Scientist: This site on a phage tail protein mixes greasy side chains with acids, amides and exposed backbone. How can a nanobody cover the oily parts while satisfying the polar groups beside them?

The target sequence is MLTINTNGKVLELKFGLGELNAVDKALGLEIEKINLGEGFEMLVPKLQTANPLALAKIIPALTLNQPGRPKTEDEVLEVLKAVKEQFGSLQAFCDAVLNEMKHHFLTQDLVKDIEVTVPTQTTVQ

The starting nanobody is QVQLVESGGGLVQPGGSLRLSCVASGFTVSTDVMNWFRQAPGKEREFVAGVYGIDGFAYYADSVKGRFTVSRDDAKNTVYLQMNSLKPEDTGVYYCKRFSLSTGESLWGQGTQVTVSS

This is the structural model for those sequences.
């Protein structure tokens, strides 16, 4: 389970059908005002590059229907600042999201070949 | 009372190793975000490495990947930073930081000095 805290509100990043459908729409390719989909396929690449504009779409989608969900541009910016403070960098947060995706049925195959590590070597002597 | 105590800093030659410890009391390290930061003289405090979640997911700044390893001993409520292949650029005060996911509060340790001197 991956959670974040913004202004004292706890948000859980969820990877259900509703949340991933929202990701698909938010990152989807749009040509001539028609959304062609394929946004879900962009989730992993956008997380790997820690694109802040993509994160501004991903976080609201993964927190869909939660009371503290960021809805305005300013609220999204505050969440980005909060996760950067909490994880040390946006890339570190994205790496945490990629690791969490390994634990969810709908996303686990997208990330199974990606090296997202738990602490390597608690040294056993 | 909520407290972080860093230790293990010192003077080391380039290429050497140090192991830092951050002992926590008053909260459980496995339920929060635990980070290491460092600050060189005249520079801003910068992120180094961290550990999050029940599975102990570790993450690193690019400048230390492959040289530093963060780990967590939940039984001792302690976070470690193993620093290998140290460079003069790694010199600074190293801080342990806890972020509470339940309250949104941050807590900093007092820091431990690391000096890498040629």
């Amino acid at each position: 389970m991956l959670t974040i805290n913004t202004n004292g509100k706890v948000l859980e990043l969820k990877f259900g059908l509703g949340e991933l459908n929202a990701v698909d729409k938010a990152l989807g390719l749009e040509i001539e005002k028609i959304n062609l989909g394929e946004g879900f396929e962009m989730l992993v690449p956008k997380l790997q590059t820690a694109n802040p504009l993509a994160l501004a779409k991903i976080i609201p989608a993964l927190t869909l229907n939660q009371p503290g969900r960021p809805k305005t541009e300013d609220e999204v910016l505050e969440v980005l600042k909060a996760v950067k403070e909490q994880f040390g960098s946006l890339q570190a947060f994205c790496d945490a999201v990629l690791n969490e995706m390994k634990h969810h049925f709908l996303t686990q195959d997208l990330v199974k070949d990606i090296e997202v590590t738990v602490p390597t070597q608690t040294t056993v002597q | 009372q909520v407290q972080l105590v860093e230790s293990g800093g010192g003077l080391v030659q380039p290429g050497g190793s140090l192991r830092l410890s951050c002992v926590a009391s008053g909260f459980t390290v496995s339920t929060d975000v635990m980070n290491w930061f460092r600050q060189a003289p005249g520079k801003e405090r910068e992120f180094v490495a961290g550990v999050y979640g029940i599975d102990g997911f570790a993450y690193y700044a690019d400048s230390v990947k492959g040289r530093f390893t963060v780990s967590r001993d939940d039984a001792k409520n302690t976070v470690y930073l193993q620093m290998n292949s140290l460079k003069p650029e790694d010199t600074g005060v190293y801080y342990c930081k806890r972020f509470s996911l339940s309250t949104g509060e941050s807590l900093w340790g007092q820091g431990t000095q690391v000096t890498v001197s040629s």

Colleague: The structures and outcomes are all model predictions, so experiments might disagree. Numbering is sequential along each chain, with no antibody scheme. Every mutation is in the binder, and each mutant is compared with the parent, the best design so far.

Scientist: True or false: with Tyr52Phe, predicted binding falls below the parent's.

Colleague: True, far below. Tyr52, in CDR2, rests against the target's Leu2 and Phe87 and hydrogen-bonds to its Thr3 backbone. The mutant has no reliable pose. Phenylalanine lacks only the hydroxyl, so that polar anchor probably matters.

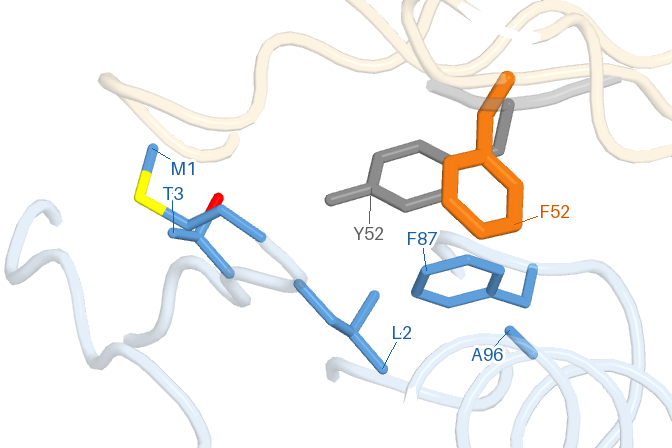
Tyr52Phe near target Leu2, Thr3 and Phe87, with the old side chain gray, the new one orange and target residues blue. Here and below, any dashes link polar atoms that lie close in one sampled model; the text follows the consensus of the predictions, so the two can differ.

Scientist: Is Tyr52Met predicted to be better, worse or the same?

Colleague: Much worse, with no trustworthy placement on the target. Methionine is greasy enough for the target's Leu2 and Phe87, but offers neither a flat ring nor a hydroxyl, which suggests hydrophobicity alone is insufficient.

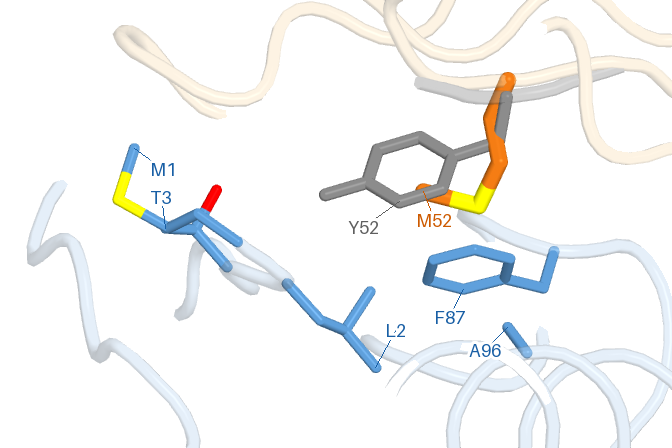
Tyr52Met overlaid on the parent's pose, beside target Leu2, Thr3 and Phe87.

Scientist: Might Ile54Pro, Gly56Ala and Gly104Thr together be expected to bind more poorly?

Colleague: No, they should bind better, and this becomes the parent. In CDR3, Gly104 only grazes target Asn5, whereas threonine sits against Asn5 and Thr6. In CDR2, position 54 has no steady contact either way, and position 56 loses a faint touch on target Pro119.

The pose shifts. Binder Lys65 gains a salt bridge to target Asp95, and binder Phe99 and Leu101 gain packing on target Glu85 and Asn5, respectively, while binder Tyr52 loses its bond to Thr3. Threonine may fill a gap, and proline and alanine may stiffen their loop, but no one mutation can take the credit.

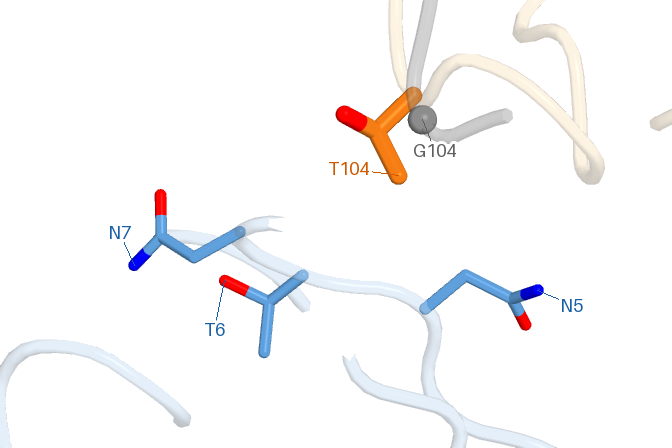
Gly104Thr with target Asn5, Thr6 and Asn7.

Scientist: Is the mutant with Asp55Trp, Phe57Trp and Tyr59Glu worth pursuing?

Colleague: No, predicted binding is far weaker, and the pose is uncertain. In this parent's CDR2, Asp55 has no steady contact, Phe57 lies across target Asp95, Ala96, Asn99, Val116 and Thr117, and Tyr59 covers target Phe87 and Ala92. Tryptophan may crowd that surface, and glutamate would put charge on a nonpolar patch.

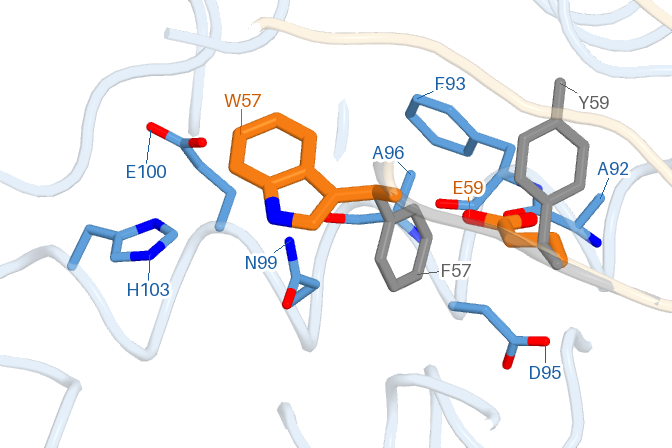
Phe57Trp and Tyr59Glu overlaid on the parent's pose, near target Ala92, Asp95, Ala96 and Asn99.

Scientist: If Lys97Leu were adopted, would it be worth keeping?

Colleague: No, modelled binding declines sharply. Lys97, at the base of CDR3, forms a salt bridge with target Glu85 and hydrogen-bonds to its backbone. Leucine's side chain can do neither, which plausibly explains why no convincing pose emerges.

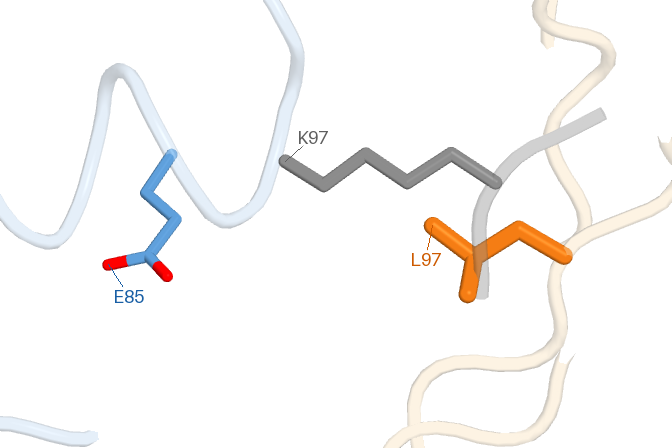
Lys97Leu beside target Glu85.

Scientist: Is predicted binding diminished with Asn35Tyr, Tyr52Met and Thr104Leu?

Colleague: Yes, greatly, and no dependable pose remains. Asn35, in CDR1, hydrogen-bonds to the target's Gln86 backbone, Tyr52 now bonds to its Met1 backbone, and Thr104 contacts its Asn5 and Thr6. Tyr52Met already fares badly alone in the starting design, so this says little about the other two.

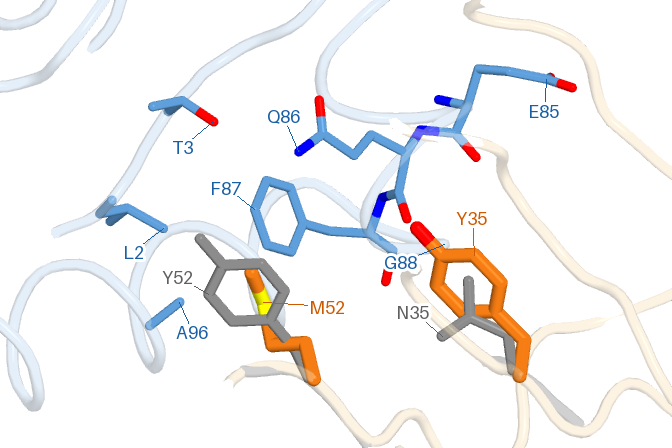
Tyr52Met and Asn35Tyr overlaid on the parent's pose, near target Leu2, Gln86 and Phe87.

Scientist: True or false: Tyr59Phe is expected to bind less well than the parent.

Colleague: True, by a wide margin. Phenylalanine keeps tyrosine's packing on target Phe87 and Ala92, yet elsewhere binder Asn35 loses its bond to the target's Gln86 backbone. The contacts don't show why removing this hydroxyl costs so much.

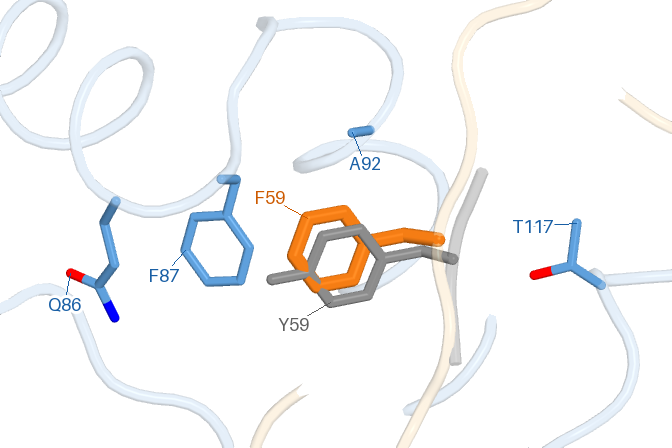
Tyr59Phe with target Gln86, Phe87 and Ala92.

Scientist: Do Asp55His, Phe99Ser and Leu101Thr make predicted binding better, worse or the same?

Colleague: Far worse, without a credible pose. Asp55 has no steady contact to lose, but in CDR3, Phe99 leans on target Glu85 and Gln86, and Leu101 both packs against target Asn5 and bonds to it through its own backbone. Smaller, polar replacements probably leave those surfaces uncovered.

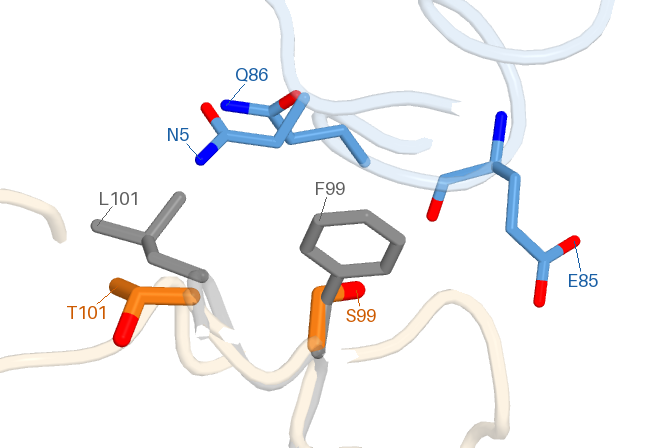
Leu101Thr and Phe99Ser overlaid on the parent's pose, near target Asn5, Glu85 and Gln86.

Scientist: Might Asn35Val, Asp55Phe and Tyr59His be expected to weaken binding?

Colleague: Yes, much poorer binding is expected, and the model cannot place the binder with confidence. Valine lacks Asn35's amide for bonding to the target's Gln86 backbone, and histidine is a smaller, more polar cover for target Phe87 and Ala92. Either could be responsible, as could the exchange of charge for bulk at 55.

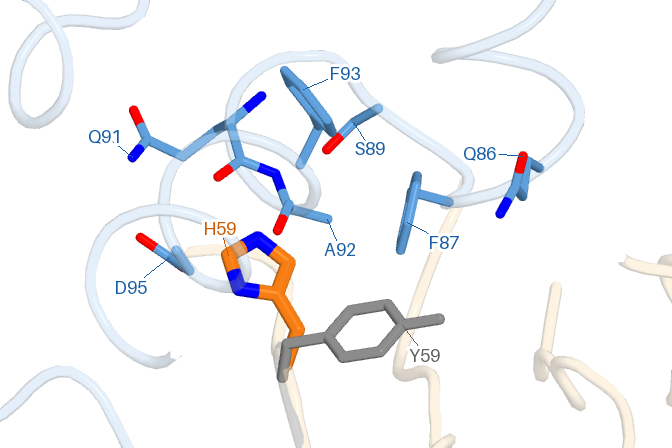
Tyr59His overlaid on the parent's pose, near target Phe87 and Ala92.

Scientist: Is the combination of Tyr52His, Phe57Leu and Phe99Arg worth pursuing?

Colleague: No, it is predicted to bind far less well and has no settled pose. The parent's rings cover target Leu2 and Phe87, the area around Ala96, and Glu85 and Gln86, respectively. Histidine and leucine probably cover less, and any attraction between arginine and Glu85 appears not to compensate.

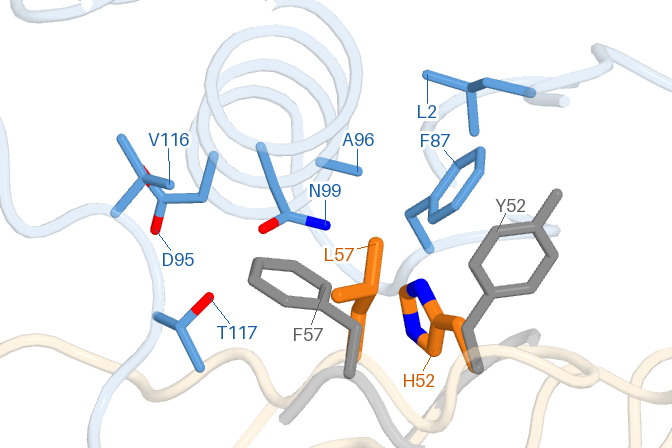
Phe57Leu and Tyr52His overlaid on the parent's pose, near target Leu2, Phe87, Ala96 and Val116.

Scientist: Would Asn35Tyr, Ala58Trp and Tyr59Gln be worth keeping if adopted?

Colleague: No, computed binding drops steeply, leaving the pose in doubt. CDR2's Ala58 only brushes target Thr117 and Val118, but that needn't mean tryptophan fits. Tyrosine may be too long to reproduce Asn35's bond to the target's Gln86 backbone, and glutamine removes the ring over target Phe87 and Ala92.

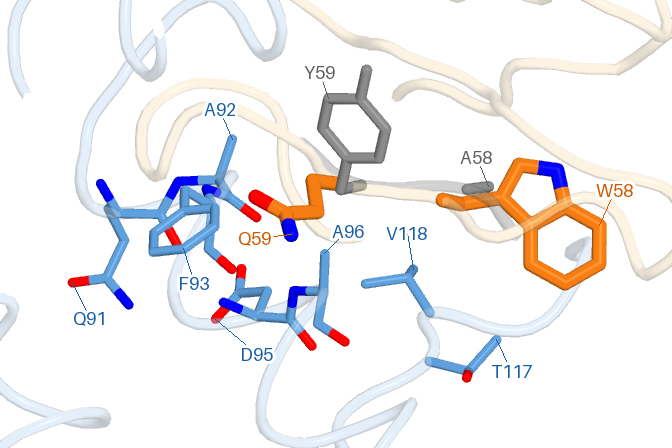
Tyr59Gln and Ala58Trp overlaid on the parent's pose, near target Ala92, Thr117 and Val118.

Scientist: Is modelled binding diminished with Val33Ile, Phe99Tyr and Ser106Thr?

Colleague: Yes, severely, and no reliable pose appears. Val33 in CDR1 touches target Gln86, Phe99 contacts Glu85 and Gln86, and Ser106 in CDR3 hydrogen-bonds to Glu85. Each mutation adds just a little bulk around the same two target residues, so collective crowding is a reasonable guess.

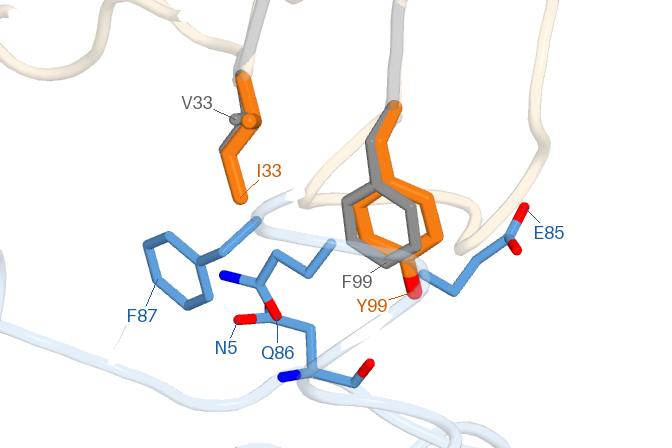
Phe99Tyr and Val33Ile overlaid on the parent's pose, near target Glu85 and Gln86.

Scientist: True or false: with Val33Thr, predicted binding no longer matches up to the parent's.

Colleague: False; it is predicted to bind better, and becomes the new parent. Threonine keeps valine's packing on target Gln86 and adds a hydrogen bond to it. A hydroxyl in place of a methyl seems to suit that amide without adding bulk. The pose shifts too: binder Tyr52 regains the target's Thr3 backbone, and binder Leu101 gains packing on target Thr3 and Ile4.

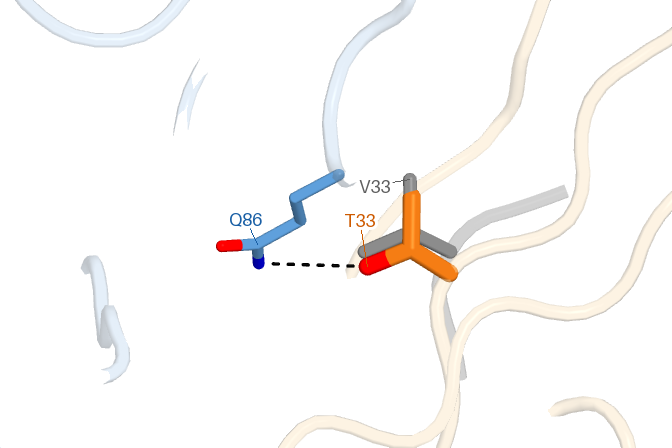
Val33Thr beside target Gln86.

Scientist: With Lys97Ser, Phe99Gly and Leu101Met, is the prediction better, worse or the same?

Colleague: Much worse, with no believable pose. Serine cannot replace the salt bridge to target Glu85, and glycine removes the ring over Glu85 and Gln86. Those losses may suffice, so we can't judge methionine as a substitute for Leu101 against target Thr3, Ile4, Asn5 and Val10.

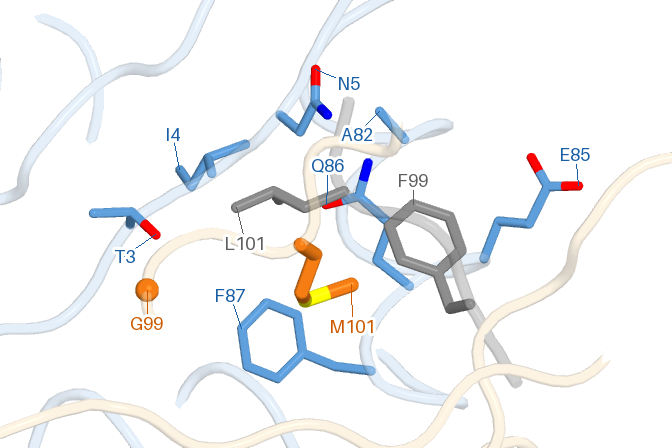
Leu101Met and Phe99Gly near target Thr3, Ile4, Asn5, Glu85 and Gln86.

Scientist: Might Asn35Arg, Phe57Tyr and Ala58Pro be expected to bind more poorly?

Colleague: Yes, far more poorly, and the placement is unreliable. Arginine is much longer than the asparagine bonding to the target's Gln86 backbone. Tyrosine adds a hydroxyl to the ring lying on target Asp95, Ala96, Asn99 and Thr117. Proline, replacing an alanine that skims Thr117, could distort the binder's backbone. Any of these might be the cause.

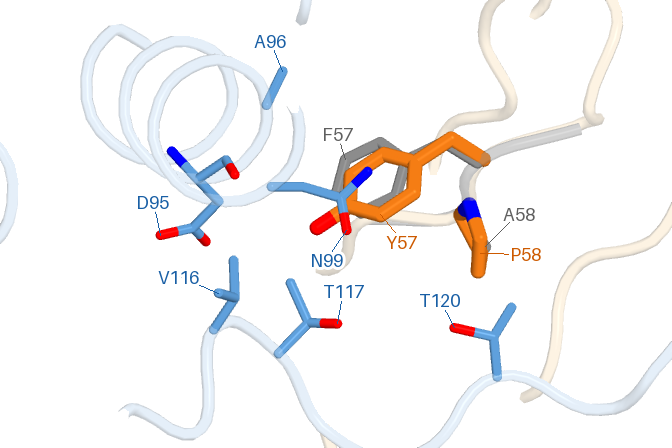
Phe57Tyr and Ala58Pro overlaid on the parent's pose, near target Asp95, Ala96, Asn99 and Thr117.

Scientist: Is Ser102His worth pursuing?

Colleague: No, it is predicted to bind worse. Ser102 in CDR3 lightly touches target Asn5 and Val10, while histidine finds no steady partner. The pose shifts: binder Phe47 trades target Ala92 for Phe87, and binder Tyr52 gains packing and a backbone bond at target Ala96, but binder Thr33 loses both its packing and its bond to Gln86. That loss may outweigh the gains.

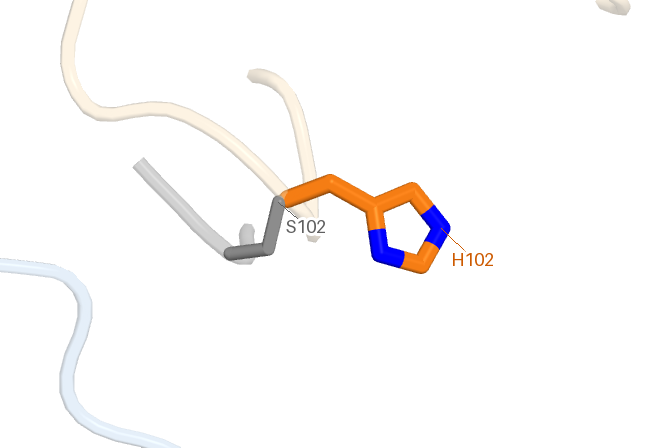
Ser102His, with the old binder laid onto the new pose and no target residue close enough to draw.

Scientist: Which design comes out best overall?

Colleague: The one carrying Val33Thr, Ile54Pro, Gly56Ala and Gly104Thr. Its predicted binding is far better than the start's, though the modelled interface is only moderately confident.

Its sequence is QVQLVESGGGLVQPGGSLRLSCVASGFTVSTDTMNWFRQAPGKEREFVAGVYGPDAFAYYADSVKGRFTVSRDDAKNTVYLQMNSLKPEDTGVYYCKRFSLSTTESLWGQGTQVTVSS

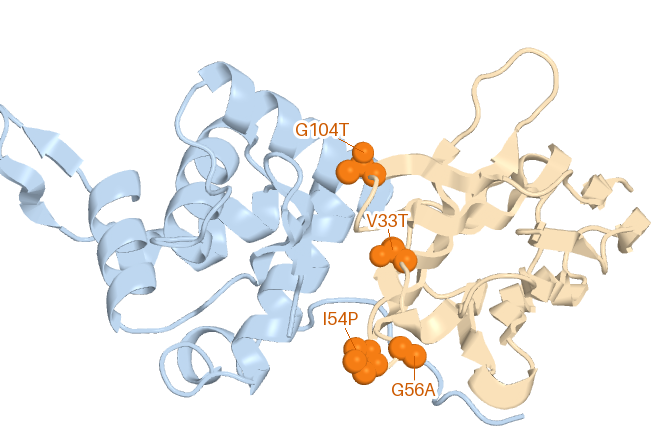
The final complex, with the target pale blue, the binder pale orange and side chains that differ from the start as orange spheres.

Scientist: So what does this target want from a binder?

Colleague: The predictions favor closely fitted polar partners for target Glu85 and Gln86: binder Lys97 and Ser106 for the acid, Thr33 and Asn35 for the glutamine, and Phe99 lying over both. They favor tyrosines at binder positions 52 and 59 around target Phe87, hydroxyls included. The binder also uses Phe57 against the helix bearing target Ala96, Leu101 and Thr104 by the target's N-terminal strand, and framework Lys65 opposite target Asp95.

Single mutations give the clearest evidence, supporting Thr33, Tyr52, Tyr59, Lys97 and Ser102; the other preferences rest on contacts or combined mutations. The predictions argue against stripping those tyrosine hydroxyls, removing the charge at 97 or putting histidine at 102, and more tentatively against shrinking the rings or adding bulk around target Glu85 and Gln86.